The target is a DUF2383 domain-containing protein from Salegentibacter.

Target sequence: MKDSVRRLKELYILNKNLEMFYRKIREREKRLFLKSLLTRLVQEKSSFNHDIRRHLMRYTKRDPASEVKALVESRKFMPETGREKIEAVCLKMELNSYKLCQEALTKTTVGEIRATLLEHRQQMRELLENLKTMNKYVL

Starting minibinder sequence: GPAADLREVRQMAADVLAEDDQAEARRMARGLFARMREVARAAMRAGDPDTLRSIIKIAADFYDGLDEKHGVEKFDDFMFSQMTSLLKVLGS

Computed backbone of the complex, before any changes:
Amino acid sequence: MKDSVRRLKELYILNKNLEMFYRKIREREKRLFLKSLLTRLVQEKSSFNHDIRRHLMRYTKRDPASEVKALVESRKFMPETGREKIEAVCLKMELNSYKLCQEALTKTTVGEIRATLLEHRQQMRELLENLKTMNKYVL
Amino acid sequence: GPAADLREVRQMAADVLAEDDQAEARRMARGLFARMREVARAAMRAGDPDTLRSIIKIAADFYDGLDEKHGVEKFDDFMFSQMTSLLKVLGS
Repeated sequence: MKDSVRRLKELYILNKNLEMFYRKIREREKRLFLKSLLTRLVQEKSSFNHDIRRHLMRYTKRDPASEVKALVESRKFMPETGREKIEAVCLKMELNSYKLCQEALTKTTVGEIRATLLEHRQQMRELLENLKTMNKYVL
Repeated sequence: GPAADLREVRQMAADVLAEDDQAEARRMARGLFARMREVARAAMRAGDPDTLRSIIKIAADFYDGLDEKHGVEKFDDFMFSQMTSLLKVLGS
């Protein structure tokens, strides 16, 4: 249970940072397909973050949002937007989120939490394929 | 050949963008994306990445053009589905 909660918190923190990052870059993105893809990424992260926050509050009796502020300020999970193309950064971050989701599934036995993680993984799988192909062919 | 195929695809995109009726534009766009998938499959079999990049650029430019003409909110789910279907051909 402690290891499961830790992995869920790490996933939640990453996905909260990604939701904020995707909202920011979507505002600046002029390529409409990428803007549409970012919209779907934001929607998926928002839905997941809402559900997993509720699960974490139930099982820990604490709101994980209070911990996110400190970790965001550390910038440990914030994407770098320097020399890399935005679509490459998005792919790297979604691959990281996918791996953390897989790791959380290995440690989580609670059925309703597993359902949330499985839905998150399925949604990421579809969006990851779009990101991979965009990066291969340089949209 | 590929050059003729790309010219055809570009003309089909222009024809869709000239269409004022949204239902007809959707029908024409389905035909356009079906043709783009055919050209992409042939380019993949031939190992022709330049044609594949051209197809993706045409599709992305078409998405932008459709937004300018009709507004993206009317076509977003449709276009995302069409783009996703095209990218699935390329990503296998």

All structures and binding changes described here are computational predictions, not experimental observations.

What happens with L87→M, in the binder's fourth helix? Predicted binding is about the same. Leucine lies against target residues F33, N130 and T133. Methionine, also hydrophobic, keeps F33 and T133, gives up N130 and adds a backbone hydrogen bond to T133. The exchange appears even, and the starting sequence remains the working design.

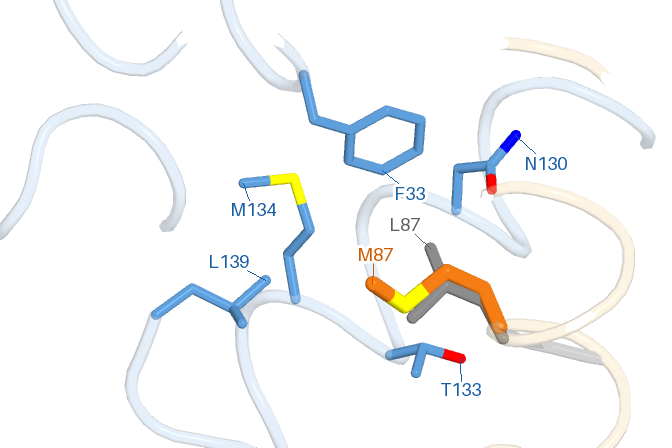
L87→M near target F33, N130 and T133, with the old side chain in gray, the new one in orange and target residues in blue. These views use one predicted model apiece and draw its polar contacts as dashes; the text follows the consensus of the predictions, so the two can differ.

How does the same substitution fare one turn along, as L90→M? The modelled interface improves. Methionine loses leucine's contact with target T133 but retains the packing and backbone hydrogen bond with target Y137. Binder R53 now also rests against that tyrosine, so fuller coverage of its ring may explain the gain. M90 is carried forward.

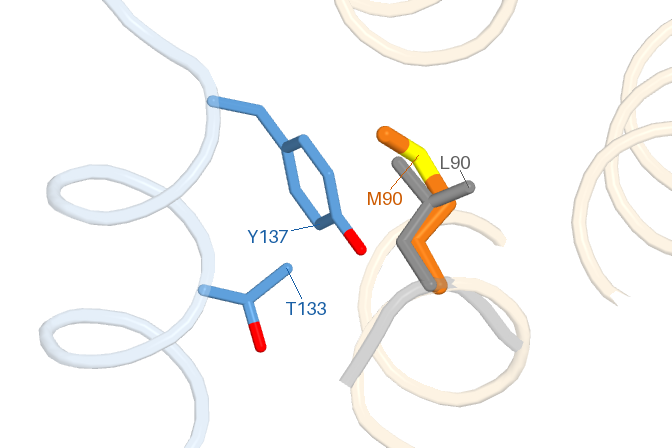
L90→M beside target T133 and Y137.

What does a larger ring do in helix 4, with F80→W? This candidate performs about as well as the working design in silico. Phenylalanine contacts target F33, S36, L37 and R40, and tryptophan adds L127. Binder Y63 also gains packing with target S36, and binder L87 with target M134. The extra contacts bring no clear advantage, so F80 stays.

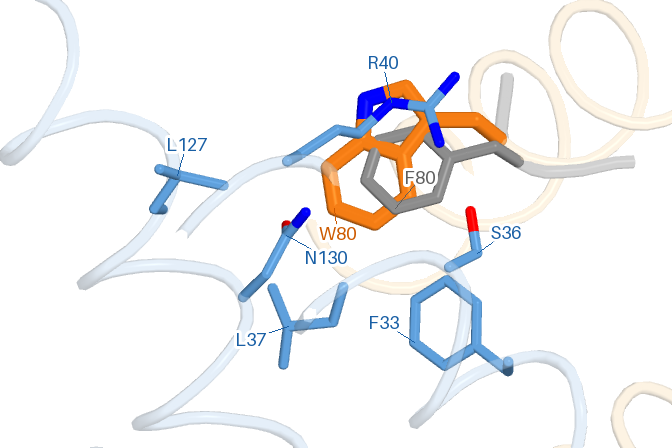
F80→W among target F33, S36, L37, R40 and L127.

What if helix 4 gains a charge through L87→D? The candidate is predicted to bind far worse, and no reliable bound arrangement emerges. Leucine's contacts with target F33, N130 and T133 probably shield it from water, a costly setting for a short, charged aspartate. L87 is kept.

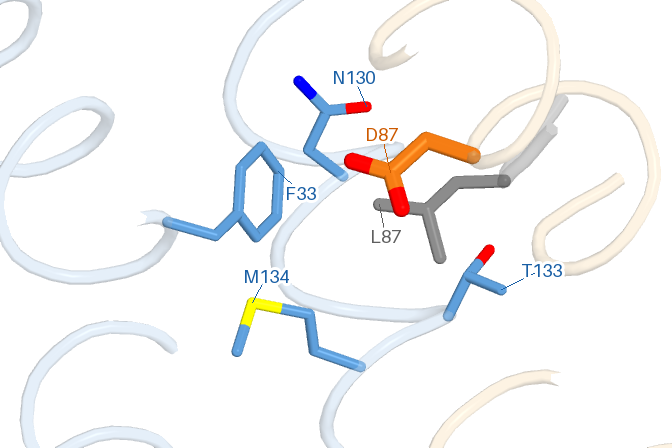
L87→D laid onto the earlier design's pose, near target F33, N130, T133 and M134.

What about removing a charge from that helix with D76→N? The modelled interface is about as good as before. Aspartate forms a hydrogen bond with target S36 and a salt bridge with target R40, while asparagine keeps only the hydrogen bond. This salt bridge seems dispensable, perhaps because binder D77 also pairs with that arginine. The working design retains D76.

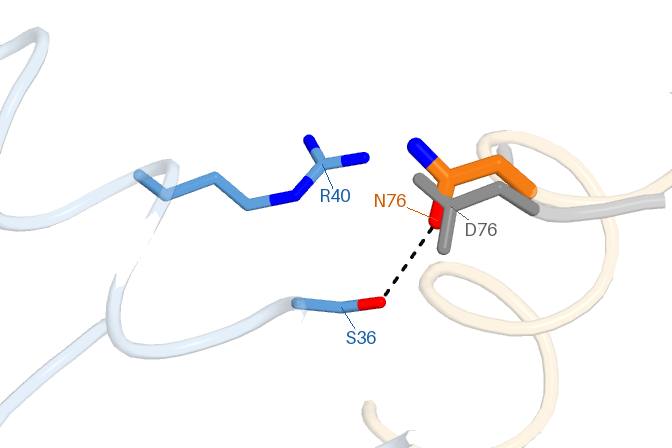
D76→N next to target S36 and R40.

Does adding a hydroxyl through F80→Y make a difference? Predicted binding hardly changes. Tyrosine preserves the ring's contacts with target F33, S36, L37 and R40 and adds a hydrogen bond to target N130. That bond may only repay the cost of taking the hydroxyl out of water. The mutation is not adopted.

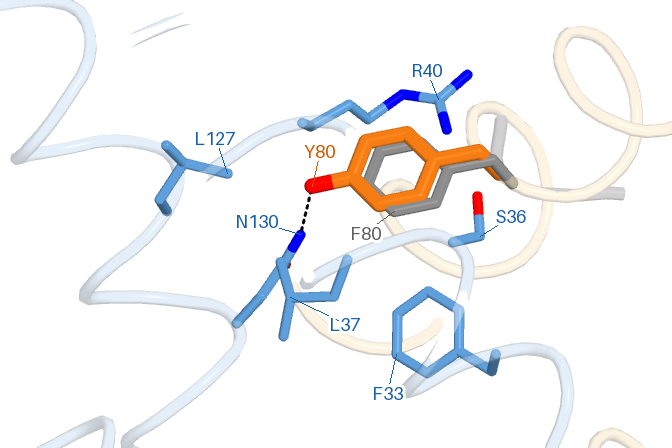
F80→Y with target F33, S36, L37, R40 and N130.

How does the binder's third helix respond to I56→R? The candidate underperforms by a wide margin in silico. Isoleucine sits against target Y137, whereas the arginine variant cannot be placed on the target with confidence. A long, charged side chain may be a poor substitute for compact hydrophobic packing here, and I56 stays.

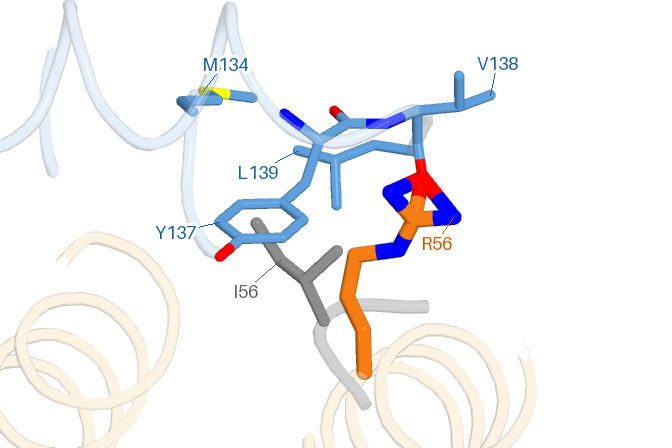
I56→R near target M134, Y137, V138 and L139.

What follows from M90→H, near the end of helix 4? The modelled interface deteriorates. Like methionine, histidine touches target Y137 and makes a backbone hydrogen bond to it, so the contacts do not explain the difference. Possibly a rigid, polar ring fits less comfortably than a flexible, nonpolar chain. M90 is retained.

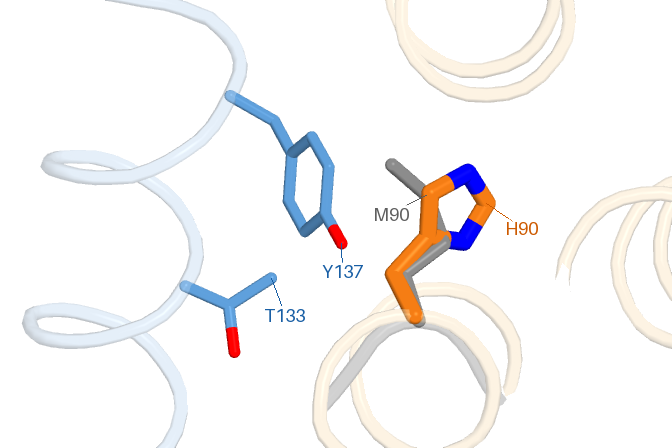
M90→H alongside target T133 and Y137.

What is the effect of D76→A, which leaves a methyl side chain? This candidate is predicted to bind worse, so D76 remains. Alanine loses the hydrogen bond to target S36 and only grazes target R40. Binder I56 also loses contact with target Y137, and binder D64 loses a hydrogen bond to the backbone of target L32. Since asparagine is tolerated, hydrogen bonding probably matters more than charge at position 76.

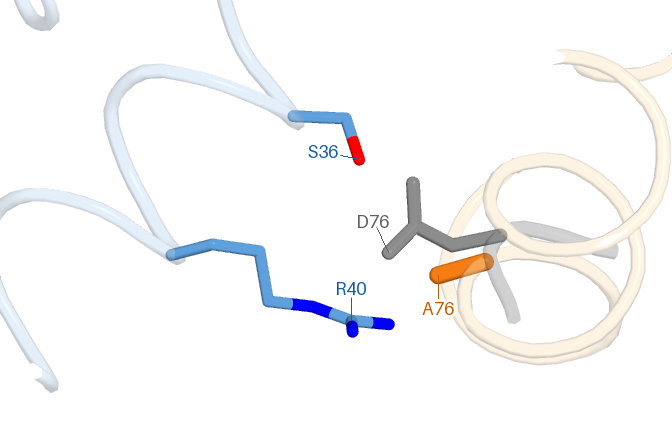
D76→A beside target S36 and R40.

How does L52→W play out in helix 3? Predicted binding is much worse, with no dependable model of the complex. Leucine is one of the binder residues gathered around target Y137, and the much larger tryptophan may crowd that group or disturb the binder's own helices. L52 stays in place.

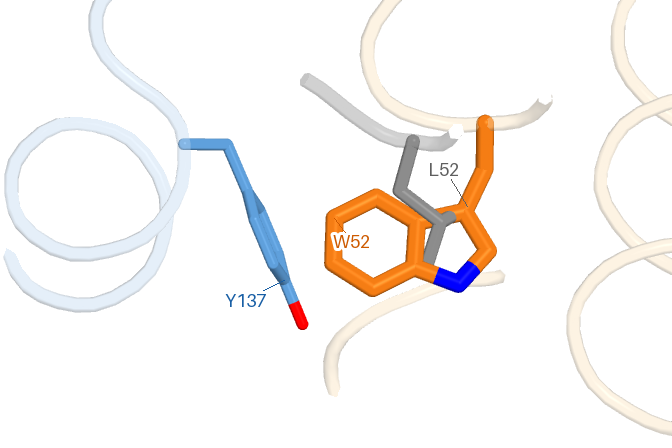
L52→W next to target Y137.

What happens when an aliphatic side chain replaces an aromatic one in F80→L? The modelled interface deteriorates sharply. Leucine still reaches target S36 and R40, but no longer the hydrophobic F33 and L37. Although binder Y63 gains packing with target S36, the binder loses its I56 contact and the hydrogen bonds from D64 and D76. The ring's reach appears to help seat the whole binder, and F80 is kept.

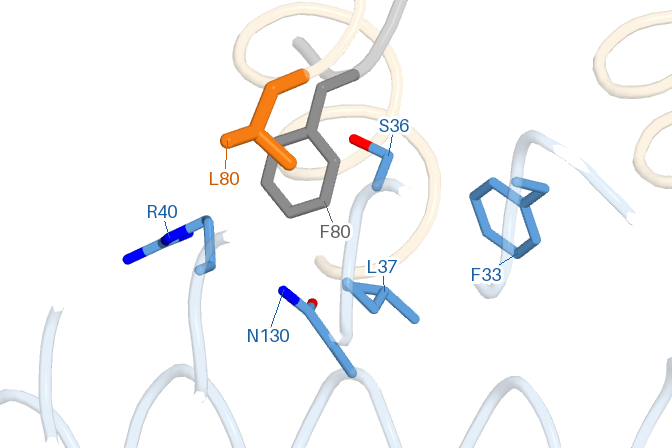
F80→L among target F33, S36, L37 and R40.

And an acidic residue at the same site, F80→D? This candidate heavily underperforms in silico and is set aside, with its position on the target left uncertain. Aspartate could in principle pair with target R40, but it presumably cannot replace the ring's nonpolar packing against target F33 and L37.

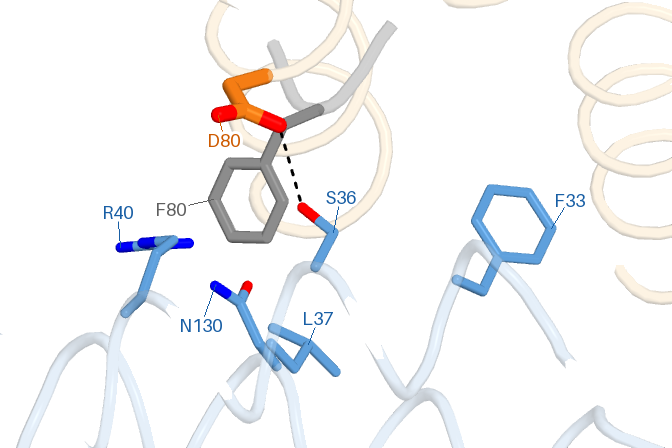
F80→D with target F33, S36, L37 and R40.

Does V9→L, in the binder's first helix, change anything? Predicted binding stays about level. Neither side chain makes consistent contact with the target. The hydrogen bond from binder D64 to the backbone of target L32 disappears, which suggests that this bond alone is not decisive. The working design keeps V9.

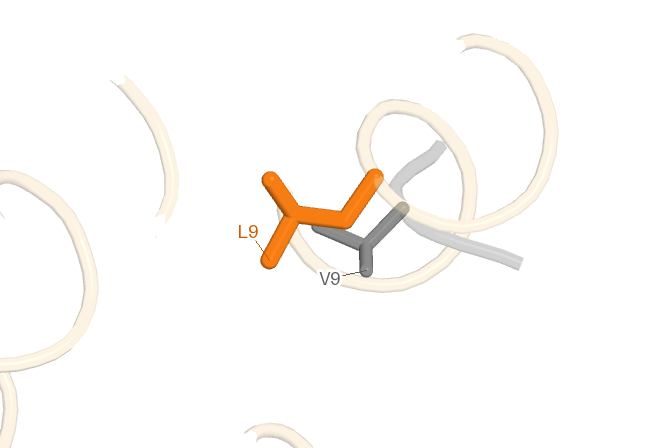
V9→L in the binder, with no target residue close enough to be drawn.

What does an aromatic residue do in helix 3, with I56→Y? The candidate outperforms the working design in silico. Isoleucine touches only target Y137, while tyrosine spans target M134, Y137 and V138. Its broad ring plausibly covers more of this largely hydrophobic patch at the end of the target helix. Y56 joins M90 in the working design.

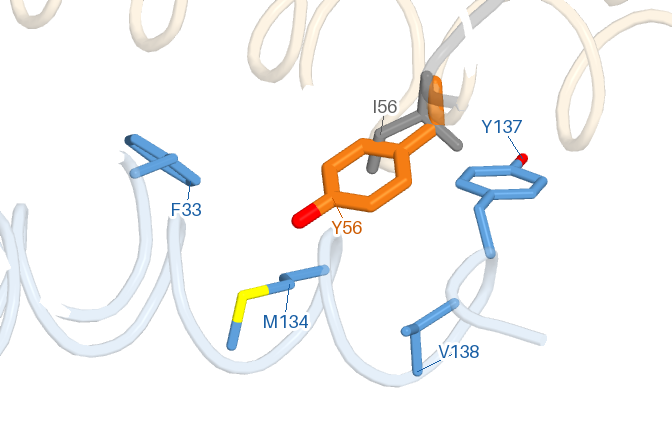
I56→Y near target M134, Y137 and V138.

With Y56 present, how does F80→W fare? The modelled interface is again about equally good. Tryptophan keeps phenylalanine's contacts with target F33, S36, L37 and R40 and extends to target L127. In both backgrounds the smaller ring seems sufficient, so F80 remains.

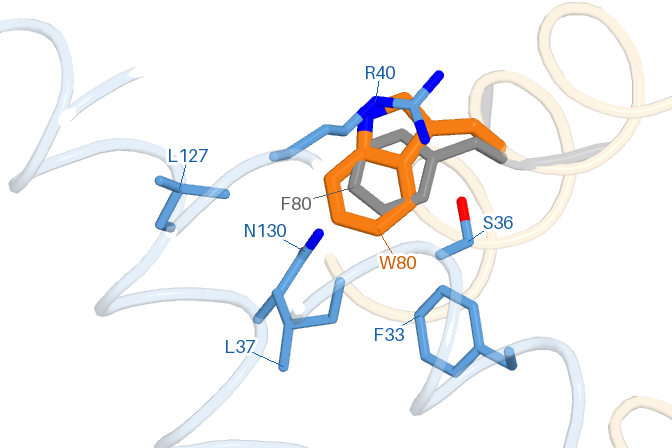
F80→W beside target F33, S36, L37, R40 and L127.

What comes of putting a small amide in helix 3 through Y56→N? The candidate is predicted to bind far worse and is not carried forward. Asparagine loses tyrosine's contact with target M134 and merely brushes target Y137 and V138. Hydrogen bonds from binder Y63 to target S36 and from binder D64 to the backbone of target L32 also vanish. The amide is probably too short and polar for this patch, with effects that spread along the helix.

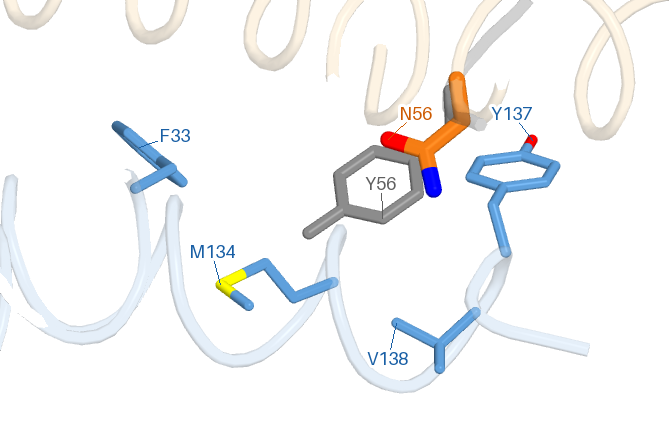
Y56→N next to target M134, Y137 and V138.

The best design in the series carries I56→Y and L90→M, and it is predicted to bind far better than the starting sequence, with a confidently modelled interface.

Its sequence is: GPAADLREVRQMAADVLAEDDQAEARRMARGLFARMREVARAAMRAGDPDTLRSIYKIAADFYDGLDEKHGVEKFDDFMFSQMTSLLKVMGS

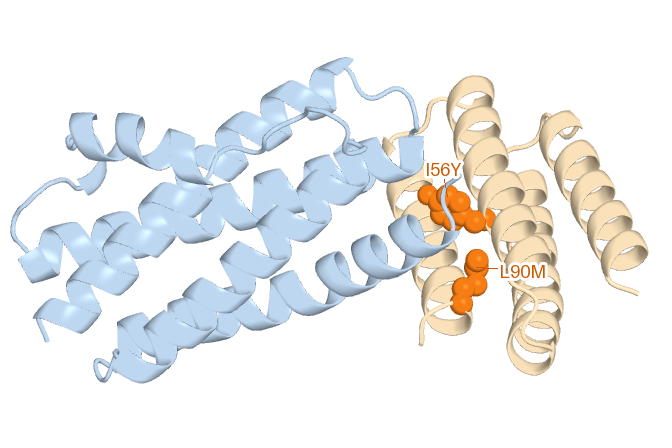
The whole final complex, with the target in pale blue, the binder in pale orange and the side chains that differ from the start as orange spheres.

The predictions favor a binder whose third and fourth helices cover two largely hydrophobic patches on the target. The patch around target F33 and L37 calls for an aromatic ring at binder position 80, where phenylalanine, tyrosine and tryptophan do about equally well, supported by leucine or methionine at 87. The patch around target M134, Y137 and V138 is best served, among the residues tried, by tyrosine at binder position 56, methionine at 90 and leucine at 52.

Among the polar contacts, the models favor a hydrogen-bonding partner for target S36 at binder position 76, either aspartate or asparagine. Binder R53, Y63, D64, D67, D77, M83 and T84 complete the interface, though no mutation here tests their preferences.

The predictions argue against charged or small polar residues in the hydrophobic sites, as with arginine or asparagine at binder position 56 and aspartate at 80 or 87. They also disfavor leucine at 80, alanine at 76, histidine at 90 and the bulk of tryptophan at 52.